# Replacements in a minibinder designed against Tsr0427

The target is the Tsr0427 protein from Cyanophyceae.

Target sequence: MISKCFDDGPANVILDLSKIEFIDSSGLGILVQLAKKAQERQGQLQIVTNPRVTQTVKLVRLENFLSLQPDLATAIAKISGESPSQ

Starting minibinder: SPYLILNVGAFYAANASPRMKIVFYIFGRLIFKLPIIIFDFVNKEISKEEYEKEFEELLKEAEKIKEKRGISDEDFEKFKEAMKEQFEFGLSQQ

Backbone model:
Amino acid sequence: MISKCFDDGPANVILDLSKIEFIDSSGLGILVQLAKKAQERQGQLQIVTNPRVTQTVKLVRLENFLSLQPDLATAIAKISGESPSQ
Amino acid sequence: SPYLILNVGAFYAANASPRMKIVFYIFGRLIFKLPIIIFDFVNKEISKEEYEKEFEELLKEAEKIKEKRGISDEDFEKFKEAMKEQFEFGLSQQ
């Protein structure tokens, strides 16, 4: 109760997964958990992904729940509401 | 600043040896837990003392896996250094 009344920390998070080679069900669960935690603090989780991670997310039908971005600049723009600068 | 950037890919860096990539894969569950702990600390859901305690507990769990899987002291030190870098990044965000 008390800590939520004094929310002064950053609530938005970018998780850079661009270089990982594999993600399993426990890793996918952690992505969902982190996204929900960000939403509870009125923020968002942006995930920088690669084709392998994107394929796995789509296979388990999480692509509409998780926000997947092709690069860091695009993820930053989504959080800030700005277009990528280049 | 309204955002936190967490780079899990550092454990899978392109120039990591094939053996170290396997080591990081073995520890993958622990590597993915750390973003949650950092998020909780940076957003003041847990204190600095609890953050340090959570990290120490992750390292204790990692030591059990090291012994169980026969991971060398050298490879384990590299893994711990990578984990510590992320822990220190979390401290720098407060």

All structures and binding effects described here come from computational prediction, not from measurement.

## L4K/V42Y

The L4K/V42Y mutant ranks far worse than the starting design, which remains the parent sequence. Binder Leu4 sits in a strand that pairs with the target's Asn12 and Ile14, its side chain resting against target Val13. Lysine keeps the backbone hydrogen bonds but loses that nonpolar contact, while the binder's new helical Tyr42 only grazes target Ala11 and Val13. A charge beside this hydrophobic patch may be costly, though either replacement could be responsible.

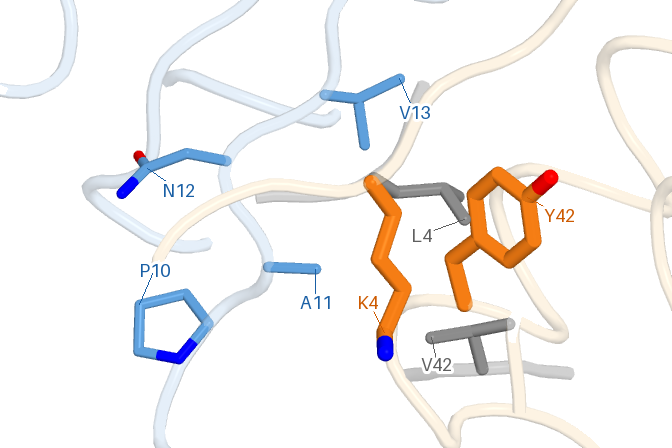
L4K/V42Y near target Pro10 to Val13, with old side chains in gray, new ones in orange and target residues in blue. The close-ups each come from a single predicted structure, whose polar contacts are dashed; the discussion ignores those that don't recur across predictions.

## L6I

L6I is predicted to be beneficial and becomes the parent sequence. The binder strand keeps its backbone hydrogen bonds from position 6 to target Ile14 and Asp16, but the side chain trades target Val13 for Leu15. Binder Leu4 and Asn43 also gain contact with target Pro10. Beta-branched isoleucine suits a strand and may fit this surface more snugly.

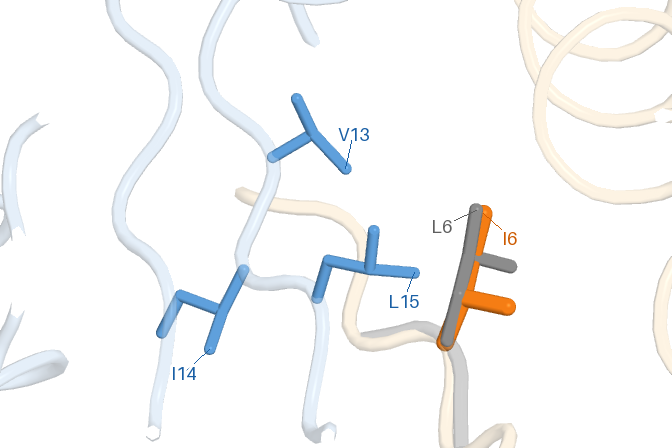
L6I beside target Val13, Ile14 and Leu15.

## Y25S

With Y25S the ranking hardly moves, so the parent sequence stays. In the binder's second helix, serine still touches target Phe22, as tyrosine does. The large ring apparently adds little here.

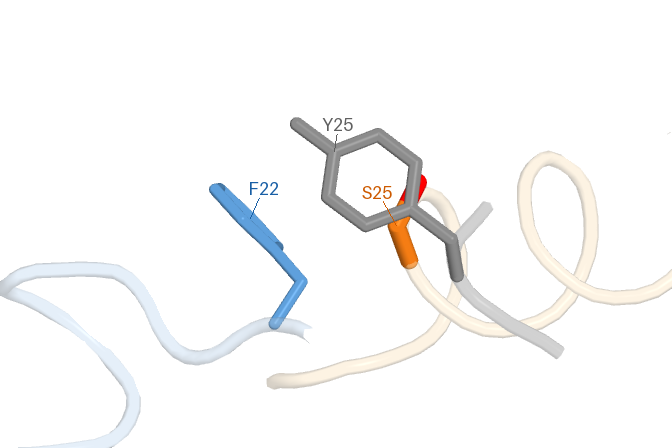
Y25S next to target Phe22.

## Y25N/E45N

Y25N/E45N is predicted to be neutral and is not kept. Binder Asn25 maintains the contact with target Phe22. In a binder loop, Glu45 forms a salt bridge with target Arg41 but also lies near the like-charged target Asp7. Asparagine removes both the attraction and the repulsion, which may roughly cancel.

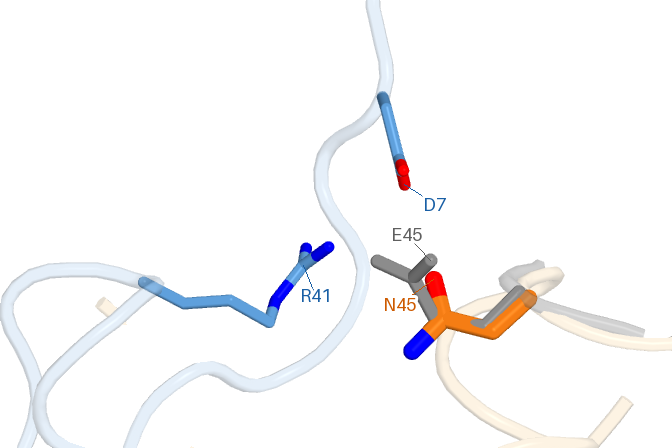
E45N with target Asp7 and Arg41.

## E45Y

E45Y ranks about level with the parent sequence and is set aside. The binder's tyrosine lies against target Arg41 in place of the salt bridge, and the repulsion from target Asp7 disappears. Position 45 does not seem to need a charge.

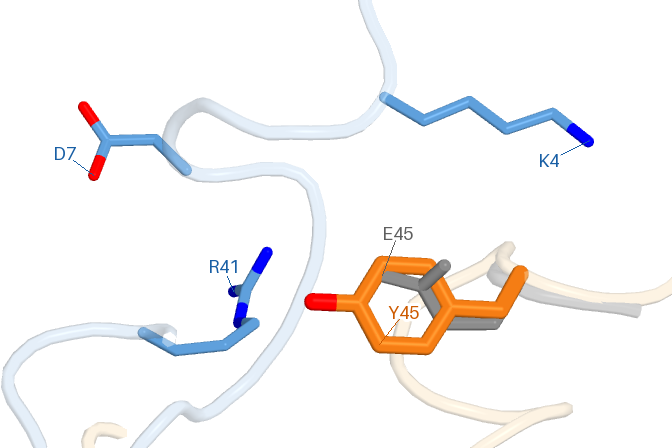
E45Y among target Lys4, Asp7 and Arg41.

## F32Y/K33M

Predicted affinity rises with F32Y/K33M, and both replacements carry forward. In the binder's second helix, Tyr32 retains phenylalanine's contacts with target Ile20, Ile23, Gly27 and Ile30, gives up Leu17 and Leu31, and adds a hydrogen bond to the target's Phe22 backbone. Binder Met33 settles against target Ile30, which lysine scarcely reaches, and binder Arg29 joins it there. The hydrogen bond and the fuller cover of Ile30 are both plausible contributors, and this mutant cannot separate them.

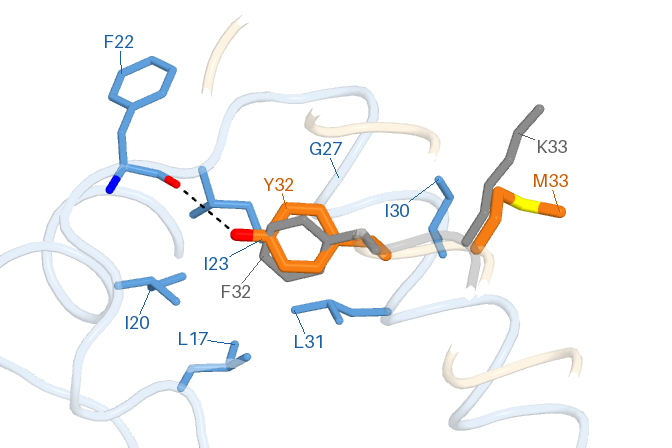
F32Y/K33M with target Leu17, Ile20, Phe22, Ile23, Gly27, Ile30 and Leu31.

## Y25L/F39E

Y25L/F39E is predicted to destabilize the complex severely and is dropped. Binder Leu25 still meets target Phe22. Binder Phe39, further along the same helix, nestles among target Ala11, Val13, Leu34, Lys37, Ala38 and Arg41, whereas glutamate reaches only Val13 and Arg41. Given the earlier tolerance at position 25, the likely problem is losing the ring from a largely nonpolar pocket, which a new salt bridge to target Arg41 does not make up for.

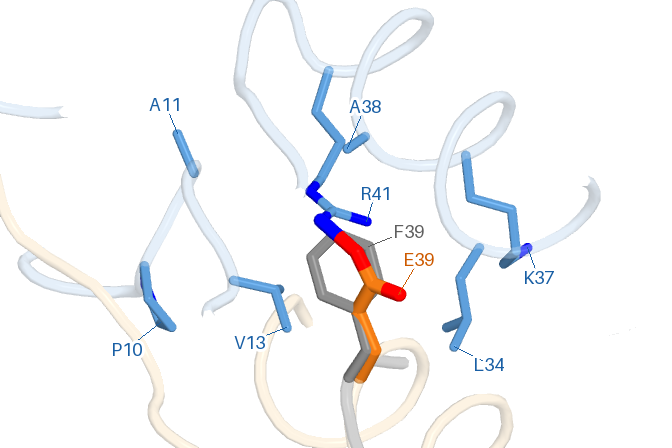
F39E amid target Pro10, Ala11, Val13, Leu34, Lys37, Ala38 and Arg41.

## I5Q/R29W

I5Q/R29W leaves predicted affinity essentially unchanged, and the parent sequence stands. On the binder strand, Gln5 keeps isoleucine's contact with target Leu72 but not with Ile14. Binder Trp29 leans on target Ile30 just as arginine does. Both positions look permissive, unless a gain at one masks a loss at the other.

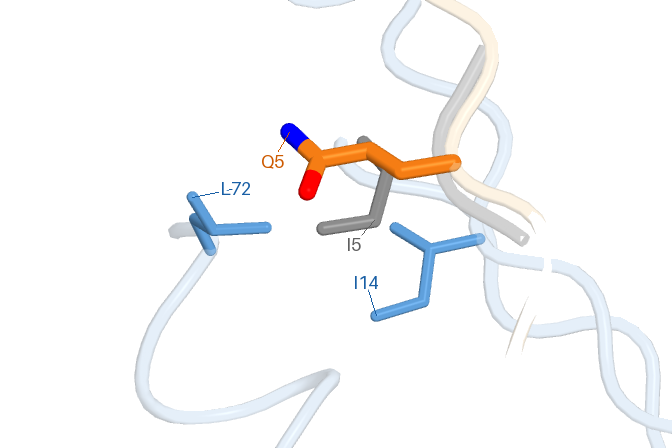
I5Q near target Ile14 and Leu72.

## D40Q

The predicted effect of D40Q is neutral, so it is not adopted. Binder Asp40 makes a salt bridge from the second helix to target Lys37, and glutamine simply rests against that lysine. The ion pair seems dispensable, perhaps because water competes for both charges.

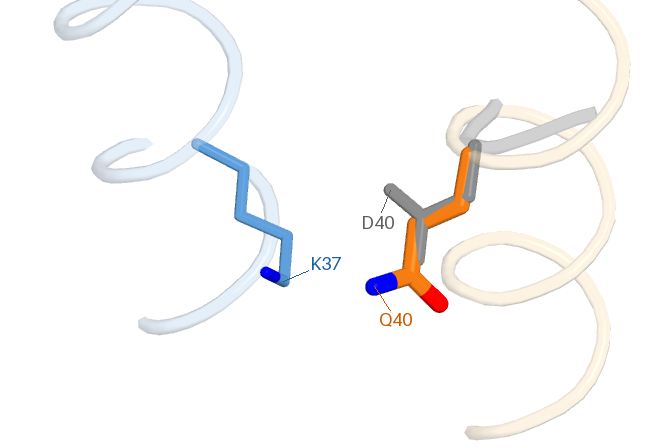
D40Q beside target Lys37.

## I36V/F39M

Predicted affinity falls sharply for I36V/F39M, which is discarded. Binder Ile36 spans Ile30, Gln33, Leu34 and Lys37 of the target helix, and the shorter valine reaches only the last two. Binder Met39 loses the ring's contacts with target Ala11, Leu34 and Arg41. Both replacements are nonpolar, which suggests that size and shape matter here as well as hydrophobicity.

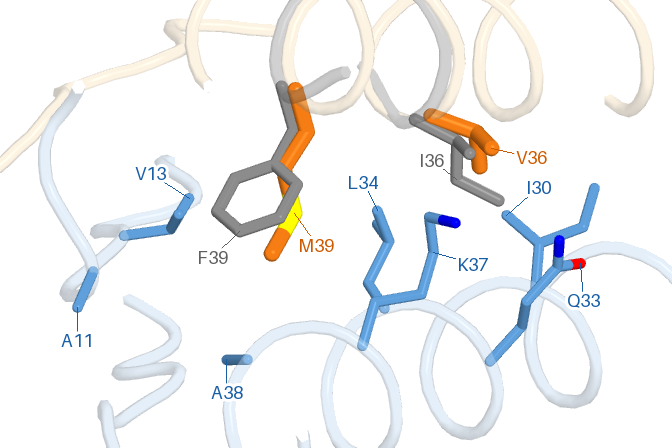
I36V/F39M against target Ala11, Val13, Ile30, Gln33, Leu34, Lys37 and Ala38.

## P2R/Y25L

P2R/Y25L ranks much like the parent sequence, which is retained. Near the binder's N-terminus, Pro2 only brushes the target, while arginine contacts target Pro10 and makes a backbone hydrogen bond to target Asn12. Binder Leu25 stays on target Phe22, and binder Tyr32 loses its hydrogen bond. Since Y25L is tolerated here, F39E looks more clearly like the cause of the Y25L/F39E result.

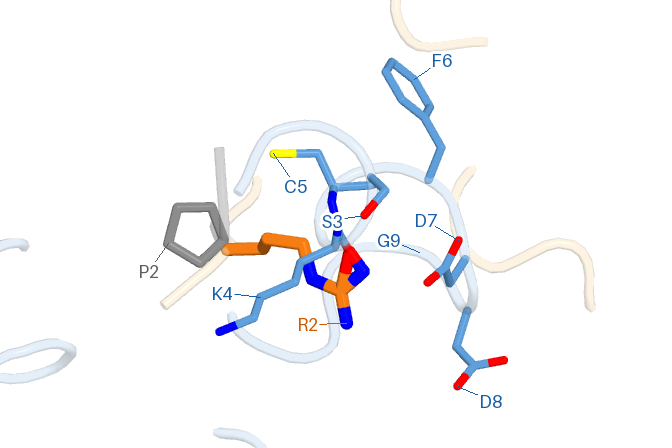
P2R alongside the target segment from Ser3 to Gly9.

## V8N

V8N is predicted to be strongly deleterious and is rejected. Binder Val8, in the first helix just past the strand, touches target Leu15, Leu17 and Ile20. Asparagine preserves the backbone hydrogen bond to target Asp16, but of those hydrophobic neighbors it keeps only Leu17. As a lone replacement, it is good evidence that this spot favors a nonpolar side chain, probably because an amide is poorly satisfied among aliphatic groups.

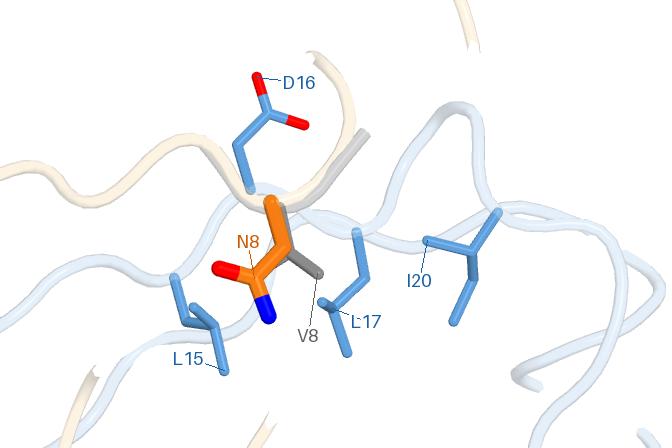
V8N with target Leu15, Asp16, Leu17 and Ile20.

## N43W/K44F

N43W/K44F ranks far below the parent sequence and goes no further. At the end of the binder's second helix, Asn43 touches target Gly9 and hydrogen bonds to target Arg41 and the Pro10 backbone, while binder Lys44 barely reaches target Asp8. The mutant cannot be placed reliably on the target, so its contacts are unknown. Tryptophan may be too bulky to stand in for the small amide, but that is conjecture.

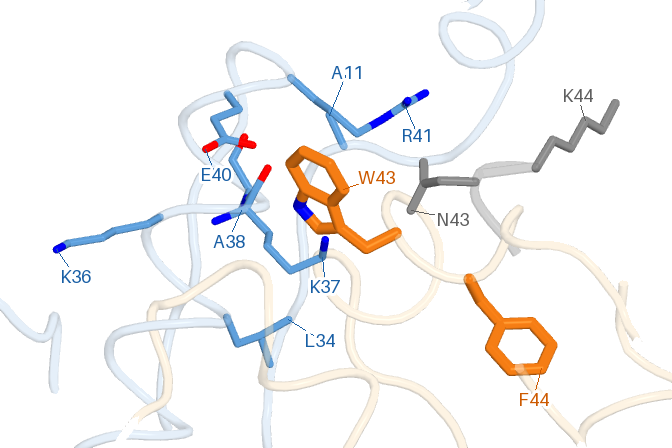
N43W/K44F laid onto the parent sequence's pose, near target Ala11, Leu34, Lys36, Lys37, Ala38, Glu40 and Arg41.

## L4M/I5L

L4M/I5L ranks worse, leaving the parent sequence in place. Binder Met4 retains the strand's hydrogen bonds and the contact with target Pro10, and binder Leu5 still meets target Ile14 and Leu72. The only contact lost is between binder Asn43 and target Pro10, so the contacts do little to explain the drop.

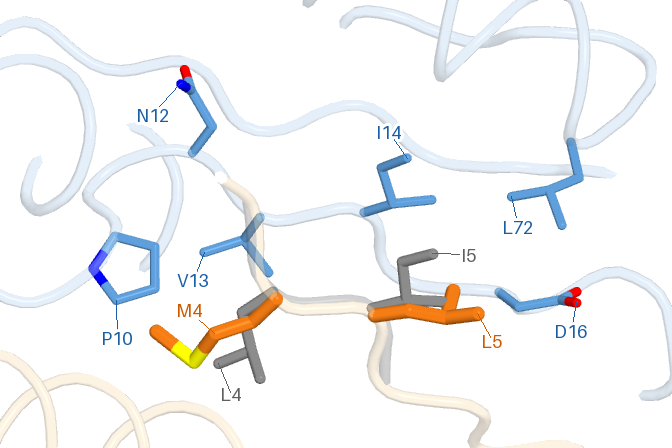
L4M/I5L with target Pro10, Asn12, Val13, Ile14, Asp16 and Leu72.

## L4A/Y12I

For L4A/Y12I the predicted effect is severely deleterious, and neither replacement is kept. In the parent sequence, binder Leu4 lies against target Pro10 and binder Tyr12, in the first helix, against target Ile20. The mutant yields no trustworthy binding arrangement. Shrinking both side chains may weaken two separate anchors, although their shares cannot be told apart.

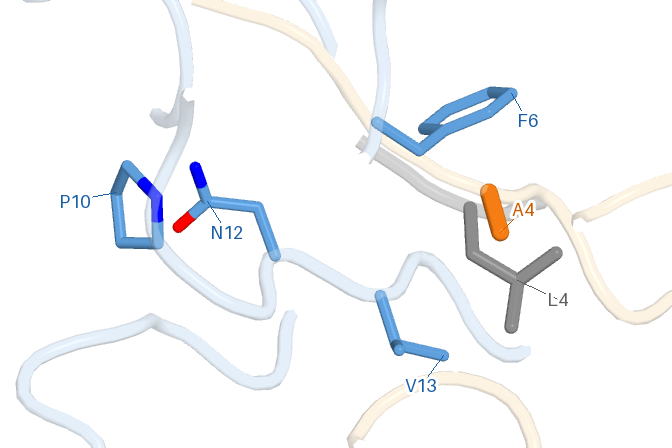
L4A near target Phe6, Pro10, Asn12 and Val13.

## Y12F/Y32L

Y12F/Y32L is predicted to stabilize the complex and becomes the parent sequence. Binder residue 12 shifts from target Ile20 to Phe22. Binder Leu32 holds on to target Ile23, Gly27 and Ile30 but gives up Ile20 and the hydrogen bond to Phe22. Binder Phe24 and Ile31 now also reach target Phe22, and binder Ala13 meets target Lys19. The pair may let a hydrophobic cluster close around Phe22, and the tyrosine's hydrogen bond is evidently not essential.

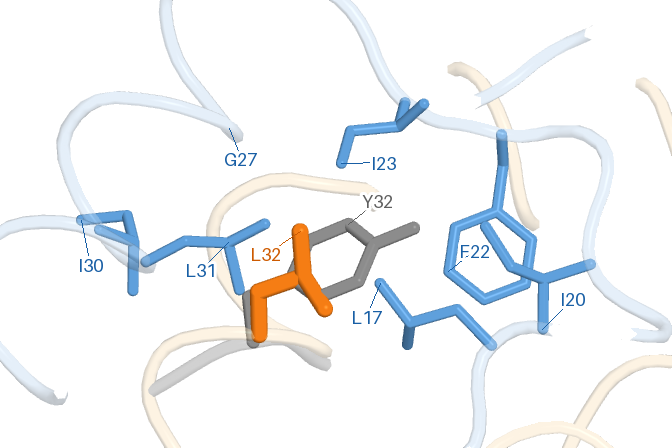
Y32L with target Leu17, Ile20, Phe22, Ile23, Gly27, Ile30 and Leu31.

## F24Q

F24Q makes no appreciable difference to the ranking and is not carried forward. In the binder's second helix, residue 24 leaves target Phe22 for Ile20 and Glu21, hydrogen bonding to the Glu21 backbone. Binder Phe12 and Ile31 lose Phe22 as well. The new contacts may offset these losses, so the cluster seems to be just one workable way of meeting this target loop.

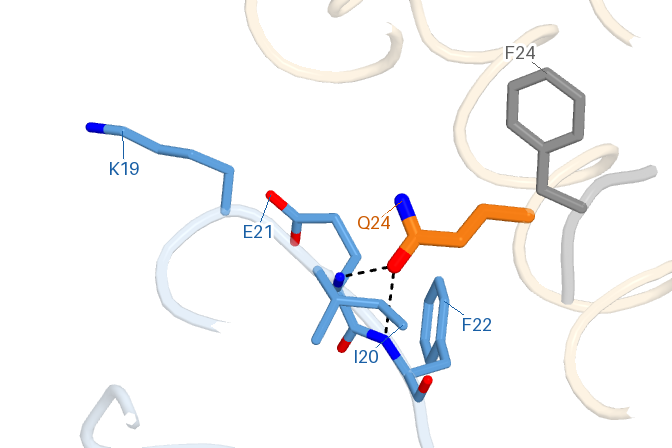
F24Q beside target Lys19, Ile20, Glu21 and Phe22.

## F12A/L32F

Predicted affinity falls with F12A/L32F, so the parent sequence is unchanged. Binder Ala12 touches target Ile20 instead of Phe22, and binder Ile31 also loses Phe22. Restoring binder Phe32 adds target Leu17 to the leucine's contacts. Removing the ring at 12 may cost more than that adds, or leucine may simply fit better at 32.

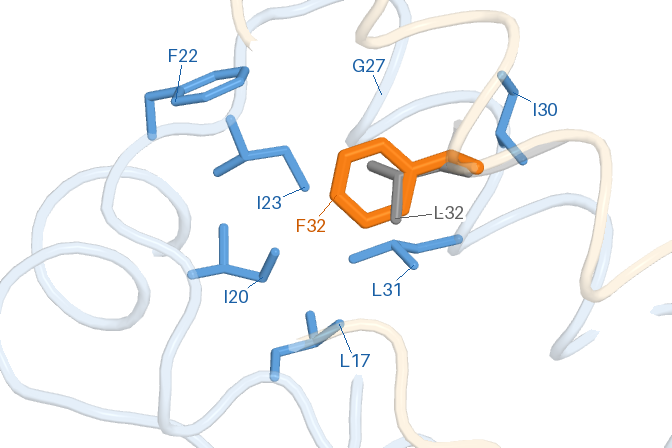
L32F with target Leu17, Ile20, Phe22, Ile23, Gly27, Ile30 and Leu31.

## I5A/F39W

I5A/F39W ranks much worse and is not kept. Binder Ala5 loses target Leu72 and hardly reaches Ile14. Binder Trp39 retains all of phenylalanine's partners and adds a hydrogen bond to the target's Pro10 backbone, yet binder Leu4 loses target Val13, and binder Phe12 and Phe24 lose target Phe22. The larger ring may nudge the binder out of position, or the truncated strand residue may be to blame.

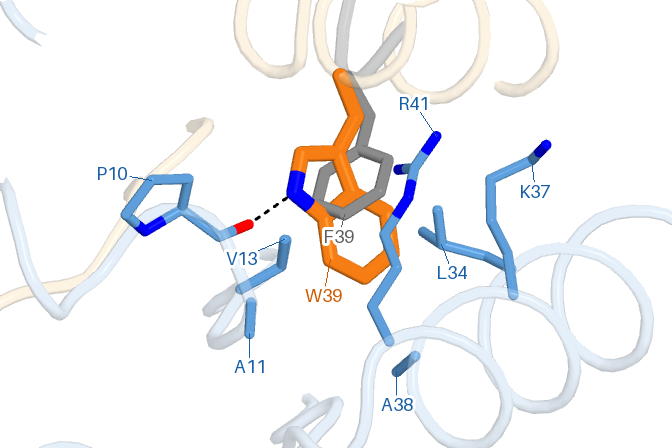
F39W amid target Pro10, Ala11, Val13, Leu34, Lys37, Ala38 and Arg41.

## The resulting design

The best design overall carries L6I/Y12F/F32L/K33M. It ranks far better than the starting design, and its interface is predicted with confidence.

Final sequence: SPYLIINVGAFFAANASPRMKIVFYIFGRLILMLPIIIFDFVNKEISKEEYEKEFEELLKEAEKIKEKRGISDEDFEKFKEAMKEQFEFGLSQQ

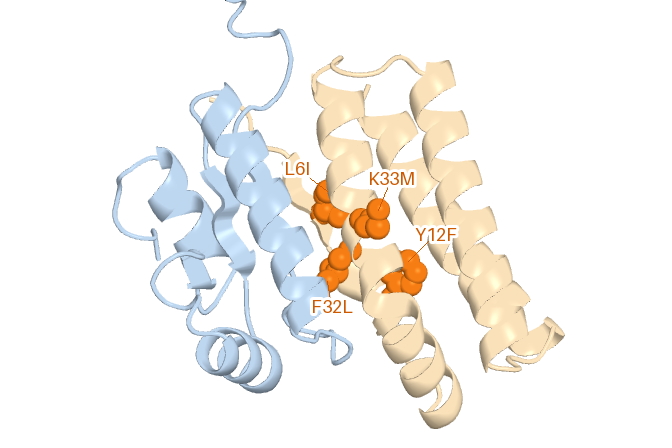
The whole final complex, with the target in pale blue, the binder in pale orange and side chains that differ from the start as orange spheres.

## What Tsr0427 wants from a binder

The predictions favor a binder strand that pairs with the backbone of target Asn12, Ile14 and Asp16, backed by well-fitted nonpolar side chains. Single replacements give the clearest evidence: isoleucine beats leucine at binder position 6, and valine far outranks asparagine at 8. Binder Leu4 also looks worth keeping, since every mutant that changes it ranks worse, though each carries a second replacement.

Against the target helix, the predictions favor binder Phe39 in the pocket by target Val13, Leu34 and Ala38, with binder Ile36 alongside. Mutants with a charged, flexible or larger residue at 39 all fare badly, again in pairs. The combination of binder Phe12, Leu32 and Met33 suits the nonpolar surface around target Phe22, Ile23 and Ile30, and binder Asn43 offers compact hydrogen bonding to target Pro10 and Arg41.

Binder positions 2, 24, 25, 29, 40 and 45 tolerate the replacements tried, and the salt bridges to target Lys37 and Arg41 appear optional. The predictions argue against putting polar groups at the hydrophobic anchors, shrinking those anchors, or placing bulky aromatics at binder positions 43 and 44 together.